# Mutations in a helical minibinder against a DUF4864 domain

The binder covers a surface of the DUF4864 domain-containing protein from Maritimibacter sp. where a largely nonpolar helical patch adjoins strands and loops.

Target: MKQIFLAAILAAGVAFGPAQPLAADPPSDGIQATISSQIDAFRAGDMAGAFDFASQGIRQIFGNSETFGGMVERGYAMVIDPVELRYGDLRSEAAGPVQRVLVRDAGGVWHALDYLMVEEDGAWRIGGVEIVTAPPVGA

Starting binder: DEEDEDMRERLERLLRQLETLRFQEIVILRYAIRMLKEDGPSEEDYEFFQKILKKVEKMLRKVIKQIEELEEEMEQQ

Here is the predicted structure of the unmutated complex.
């Protein structure tokens, strides 16, 4: 019964064209400062502050910091209190700059994340976070 | 001229919004699929995903409609 819900959403999608040619690299300092500031807010238990770093689109989707925080706690727990944070490559995509982020959780497990960045009102905002999965090793 | 350039800038912004929303939709769908596989979802989980995905779909439809309206205005130029 829940499968109807997922199929309807996928059928409404719009096909993306090919990736845009590489433009000049966006300034990584502002992007990384934004991501680290949101993670600092998560570490402080400040969901309202963390929500403020989200793009307007994310804020409209979730409506409030409590709903946003619930999503993060259930599906993105590795960003709430990582013991280590590293930045990988920054690339340009059709949706905007995407920053690879590596976080190590309290259990010692590394996670790779791709942060879509959106520039709003002269500041960087987080437009979405994809968890990067790799194929099984040795299969 | 200035009106044409303004309309093109507005179109570019709307197209970027559309691509951002599609990225967000895919991420939310992958999150929902992951949650459905782990421990059969509670009624609250189902209601949460239904609400969030319906919101994204509504926002996508609005942006698509805005793009269509702007393209019609540009054709009238």

The binder's first helix runs from target A94 and A95, across the strands at L116 and G127 to E130, toward M71 and G75. Its second helix covers the target's helical residues from G57 to R74. All structures and binding outcomes here are computed, with no measurement behind them. Mutations are in the binder, and each variant is built on and compared with the incumbent, the best design so far.

## 1. E19A and R34T

Together, E19A and R34T in the first helix are predicted to weaken binding. Alanine keeps target A95 but loses A94, threonine lacks arginine's hydrogen bond to the target G75 backbone, and the binder shifts. Either shortening could be responsible.

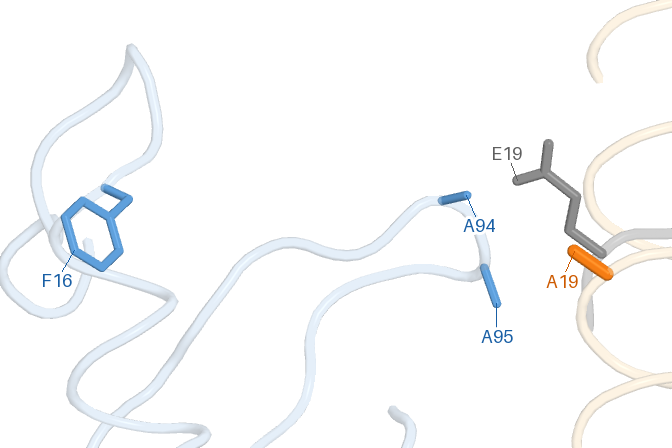
E19A near target A94 and A95, with the old side chain gray, the new one orange and target residues blue. These views use one predicted model apiece and draw its polar contacts as dashes; the text goes by what most predictions agree on, which may be fewer bonds.

## 2. E19Y

Predicted binding is essentially unchanged by E19Y. Tyrosine lies against target loop residues A94 and A95 as glutamate did, suggesting that this contact needs no charge. The incumbent keeps E19.

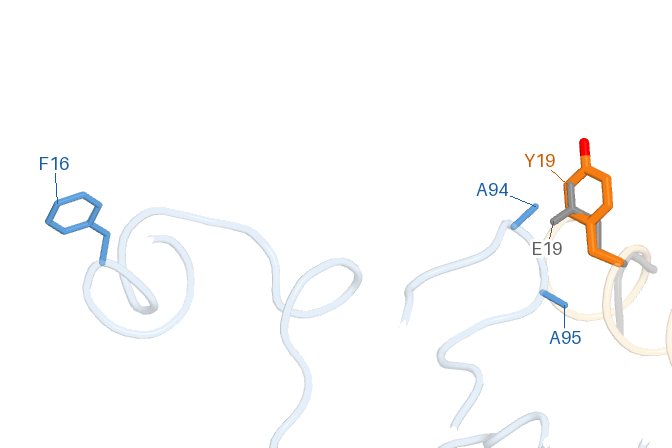
E19Y beside target F16, A94 and A95.

## 3. F23D

F23D, in the first helix, makes a far poorer predicted binder. Phenylalanine rests on target strand residues L116 and G128, whereas the variant cannot be placed reliably. Aspartate probably suits this nonpolar patch badly, being small and costly to strip of water.

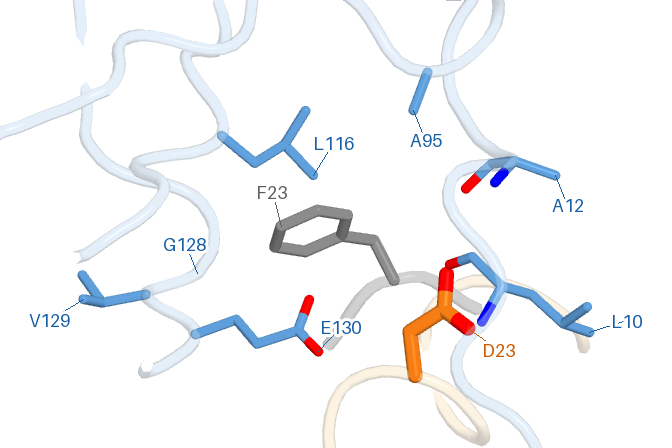
F23D with target L116, G128, V129 and E130.

## 4. L53M and M59Y

The second-helix pair L53M and M59Y is predicted to weaken binding greatly. Position 53 has no stable target contact either way. At 59, tyrosine retains target Q60 and I61 and gains a hydrogen bond to the Q60 backbone, but loses G57. A rigid ring may fit less well than flexible methionine, although L53M could also contribute.

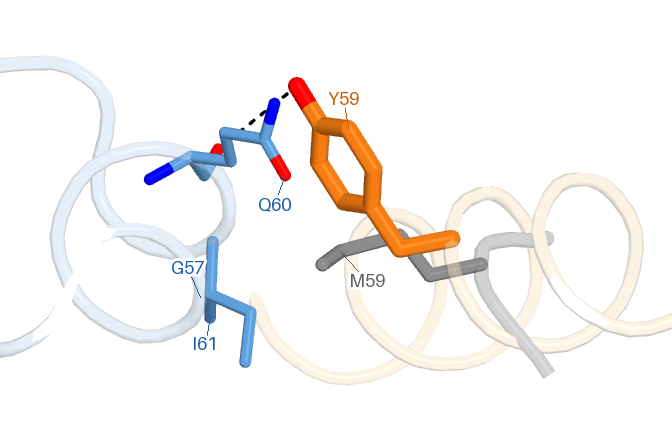
M59Y against target G57, Q60 and I61.

## 5. F49Y

F49Y leaves predicted binding about level. The binder shifts, but neither ring at this second-helix position holds a lasting target contact, so the added hydroxyl has no evident partner there. F49 stays.

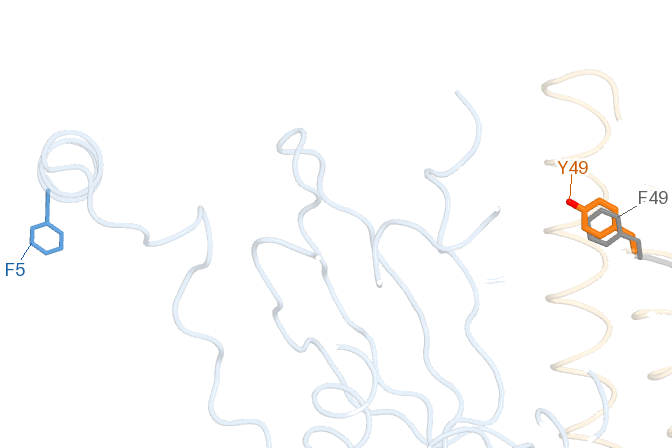
F49Y and target F5.

## 6. R30K

R30K gives a better predicted binder and becomes the incumbent. Lysine preserves the first helix's salt bridge to target E130, with less packing than arginine. As the binder shifts, its I28, R34 and M35 settle against target I61, G75 and R74 respectively, while its F48 leaves target M71. The benefit may come from this reseating.

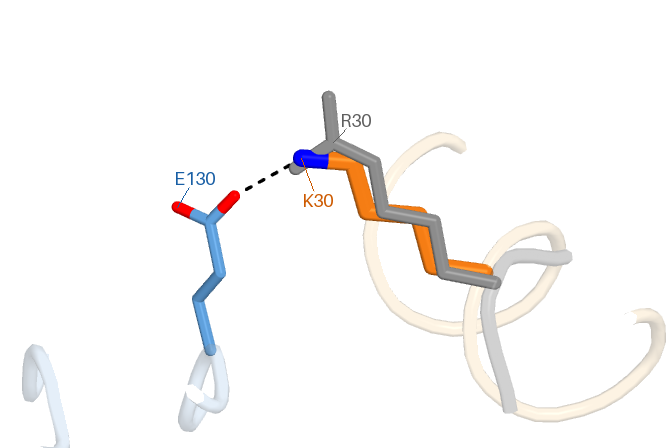
R30K opposite target E130.

## 7. I28R

Predicted binding falls sharply with I28R. This first-helix isoleucine meets target I61, whereas arginine only grazes F62, M71 and Y76. The binder moves, losing the hydrogen bond from T20 to target A95 and both the hydrogen bond and packing of Y31 with target M71. A long, charged side chain seems ill suited to these hydrophobic surroundings.

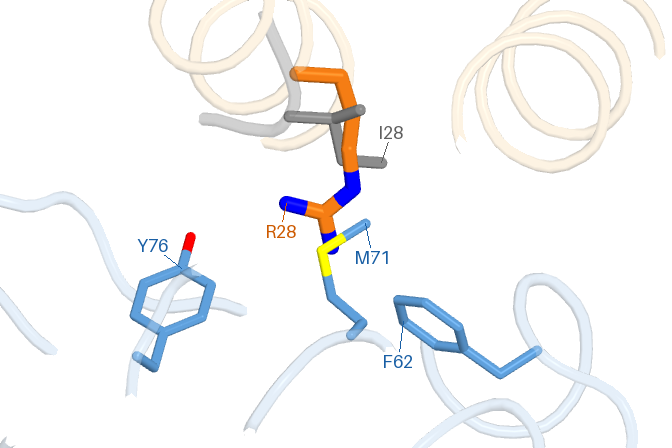
I28R near target F62, M71 and Y76, with the old binder overlaid on the new pose.

## 8. I52N

The I52N variant is a much poorer predicted binder. Isoleucine in the second helix contacts target F62, and with asparagine no dependable binding position emerges. An amide without hydrogen-bond partners may be unfavorable beside that ring.

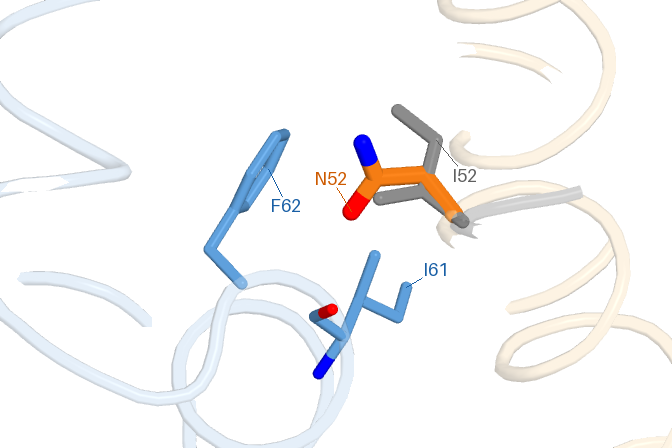
I52N beside target I61 and F62, with the variant overlaid on the earlier pose.

## 9. F48K

F48K makes little difference to predicted binding. Lysine gives up the second-helix phenylalanine's contacts with target F62 and T67. Binder I28 also loses target I61, while binder Y31 gains target Y76. The ring appears dispensable here, though the incumbent retains it.

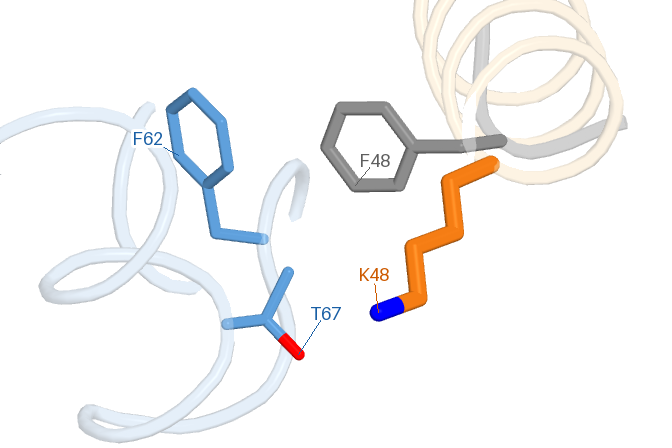
F48K with target F62 and T67.

## 10. T20I and M59L

With T20I and M59L, predicted binding stays about the same. In the first helix, isoleucine trades a hydrogen bond to the target A95 backbone for nonpolar contact with A95 and V118, keeping L116. In the second, leucine holds target Q60 but loses G57 and I61. The binder shifts, and gains may offset losses. Neither mutation is kept.

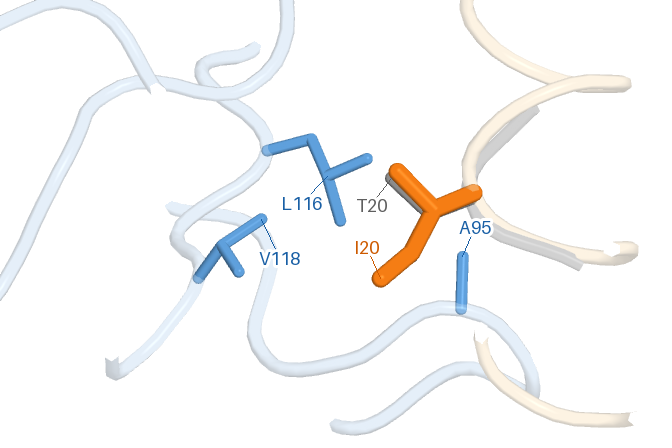
T20I among target A95, L116 and V118.

## 11. R16Y and K55Y

Combining R16Y and K55Y is predicted to weaken binding severely. R16, in the first helix, only brushes target A94 and A95, while K55, in the second, lies along target Q60 and hydrogen-bonds to its backbone. The variant has no reliable placement. Two flexible cations become bulky rings, and their effects cannot be separated.

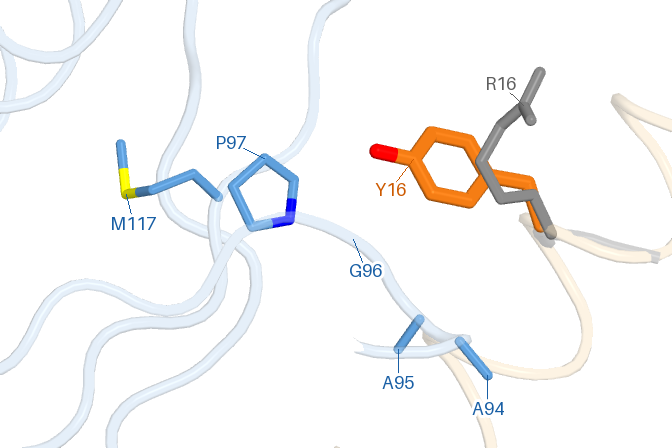
R16Y near target A94, A95 and G96, with the variant overlaid on the earlier pose.

## 12. K30L and R34E

K30L with R34E yields a far poorer predicted binder. The first helix loses its salt bridge to target E130 and its hydrogen bond and packing at G75, and neither replacement engages the target steadily. In the shifted complex, binder Y31 and F48 gain target R74 and M71, while binder M59 loses G57. Removing both polar links plausibly explains the decline.

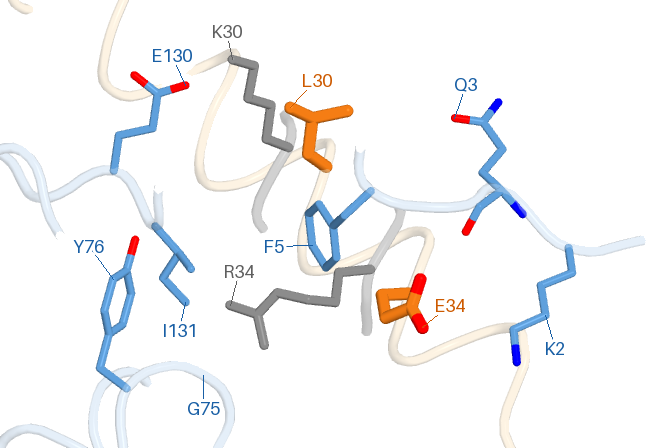
K30L and R34E with target G75, Y76, E130 and I131.

## 13. E19T and Q24H

The first-helix mutations E19T and Q24H are predicted to weaken binding substantially. Threonine loses target A94 and A95. Histidine preserves glutamine's hydrogen bond to the target G127 backbone and its contacts with I58 and I61, adding packing against G57 and G127. However, the binder moves: F48 gains target M71, but T20, V27 and M35 lose links to target A95, V129 and R74. Either mutation could drive the displacement.

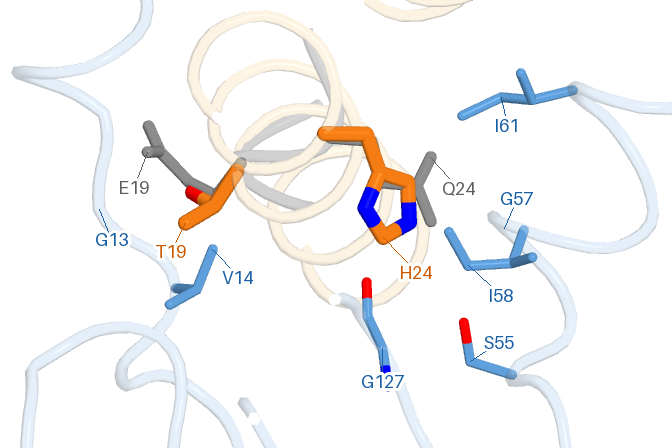
E19T and Q24H with target G57, I58, I61 and G127, the old binder overlaid on the new pose.

## 14. F23N

F23N is a much poorer predicted binder. Without the ring against target L116 and G128, the complex again has no trustworthy arrangement. Since neutral asparagine fares as badly as aspartate, lost hydrophobic bulk is a likelier cause than charge alone.

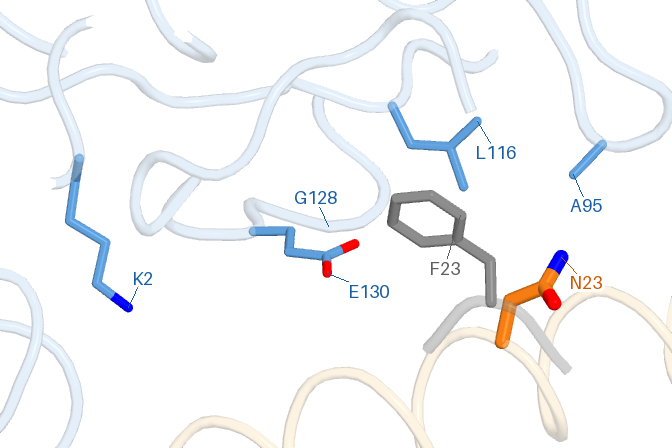
F23N with target A95, L116, G128 and E130.

## 15. V27M and D45K

V27M and D45K together are predicted to strengthen binding, and both enter the incumbent. In the first helix, methionine keeps target V129 and exchanges E130 for G128. In the second, lysine forfeits aspartate's salt bridge to target R74 and finds no steady partner. Binder I28 and Y31 gain target F62 and Y76, while binder F48 trades F62 for M71. Improved nonpolar packing may outweigh the lost bridge, but neither mutation is tested alone.

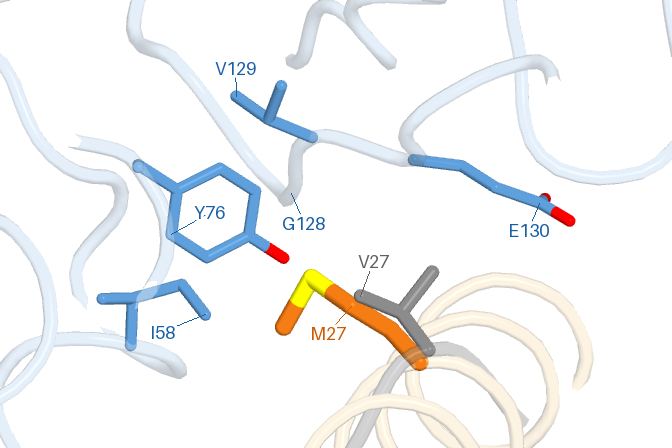
V27M near target G128, V129 and E130.

## 16. I26R and K45E

Introducing I26R and K45E gives a poorer predicted binder. Both positions previously lacked stable target contacts and now form salt bridges, R26 in the first helix with target E130 and E45 in the second with target R74. Binder F23 also gains target D114, V129 and E130. Yet binder T20 and Y31 lose backbone hydrogen bonds to target A95 and M71, and I28 leaves target F62. The new bridges may not repay those losses.

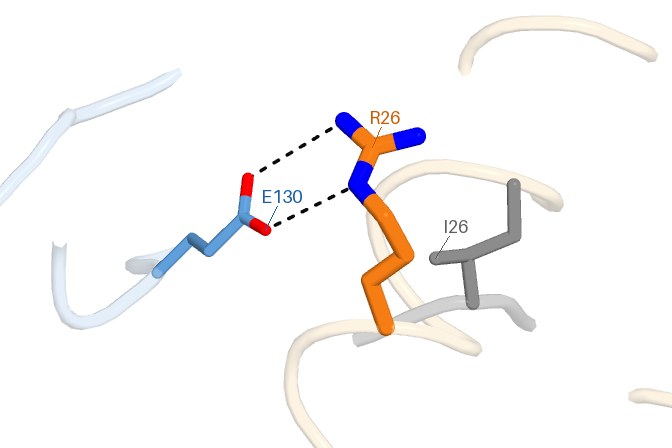
I26R opposite target E130.

## 17. K55R

K55R has no appreciable effect on predicted binding. Arginine maintains this second-helix contact with target I61 and adds a hydrogen bond to its backbone. Either long cation seems adequate, and K55 remains.

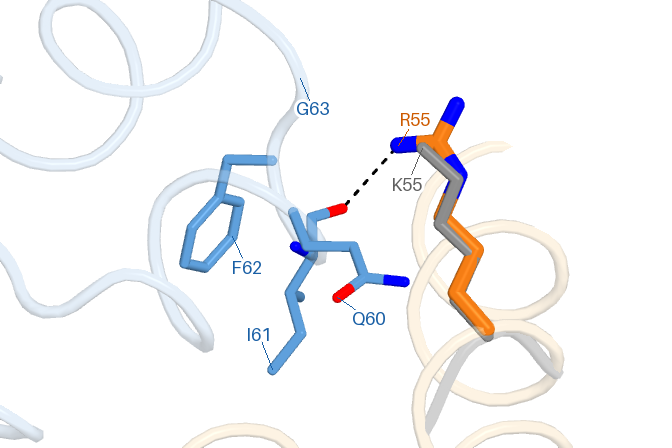
K55R near target Q60, I61 and F62, with the old binder overlaid on the new pose.

## 18. I52S

Predicted binding holds roughly steady with I52S, which is not adopted. Serine scarcely reaches target I61 and F62, both contacted by isoleucine. Binder F48 regains target F62, perhaps compensating, while binder K30 loses packing against target E130. Polarity alone therefore cannot explain the I52N result; serine's smaller size or the changed incumbent may matter.

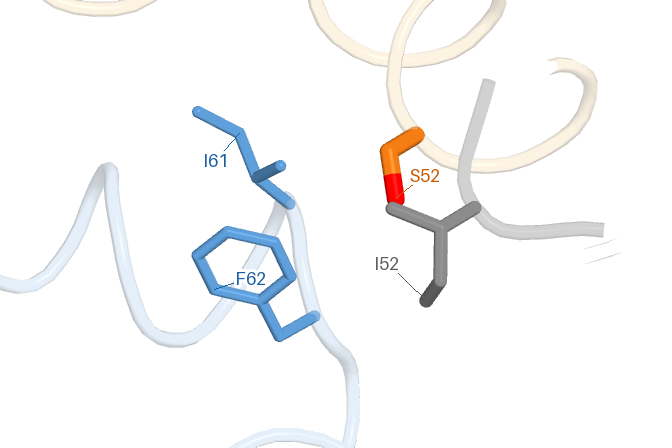
I52S beside target I61 and F62.

## 19. Y31H

Y31H is predicted to weaken binding. Histidine keeps this first-helix position against target M71 and G75 but loses Y76 and the hydrogen bond to the M71 backbone. Binder I28 and R34 also part from target F62 and G75. Tyrosine's longer reach probably supports this whole region.

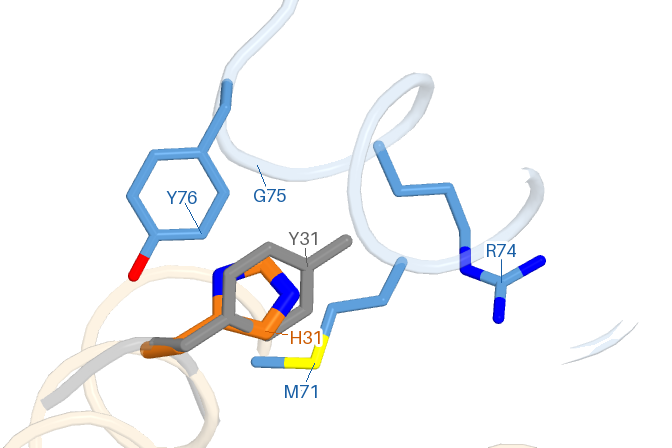
Y31H among target M71, R74, G75 and Y76, with the old binder overlaid on the new pose.

## The resulting design and the target's preferences

The best design is variant 15, carrying V27M, R30K and D45K. It is a better predicted binder than the start, with a confidently modelled interface.

Final binder: DEEDEDMRERLERLLRQLETLRFQEIMILKYAIRMLKEDGPSEEKYEFFQKILKKVEKMLRKVIKQIEELEEEMEQQ

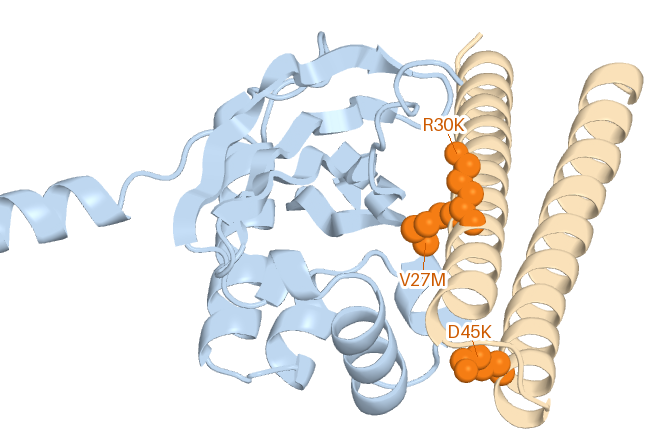
The final complex, with the target pale blue, the binder pale orange and side chains that differ from the start as orange spheres.

The predictions favor an interface carried mainly by the first helix. Single mutations support a large hydrophobe at 23 over target L116 and G128, a nonpolar residue at 28 against target I61 and F62, tyrosine at 31 beside target M71 and Y76, and lysine at 30 facing target E130. Paired mutations give less certain support to Q24 and R34, which hydrogen-bond to target G127 and G75, to M27 on the strand, and to M59 over target G57, Q60 and I61.

Positions 19, 48, 49 and 55 each tolerate an alternative, and 52 accepts serine in the final background. The predictions argue against small polar residues at 23, arginine at 28, histidine at 31, asparagine at 52 and removing both cations at 30 and 34. They also discourage adding salt bridges at the expense of existing packing and backbone hydrogen bonds.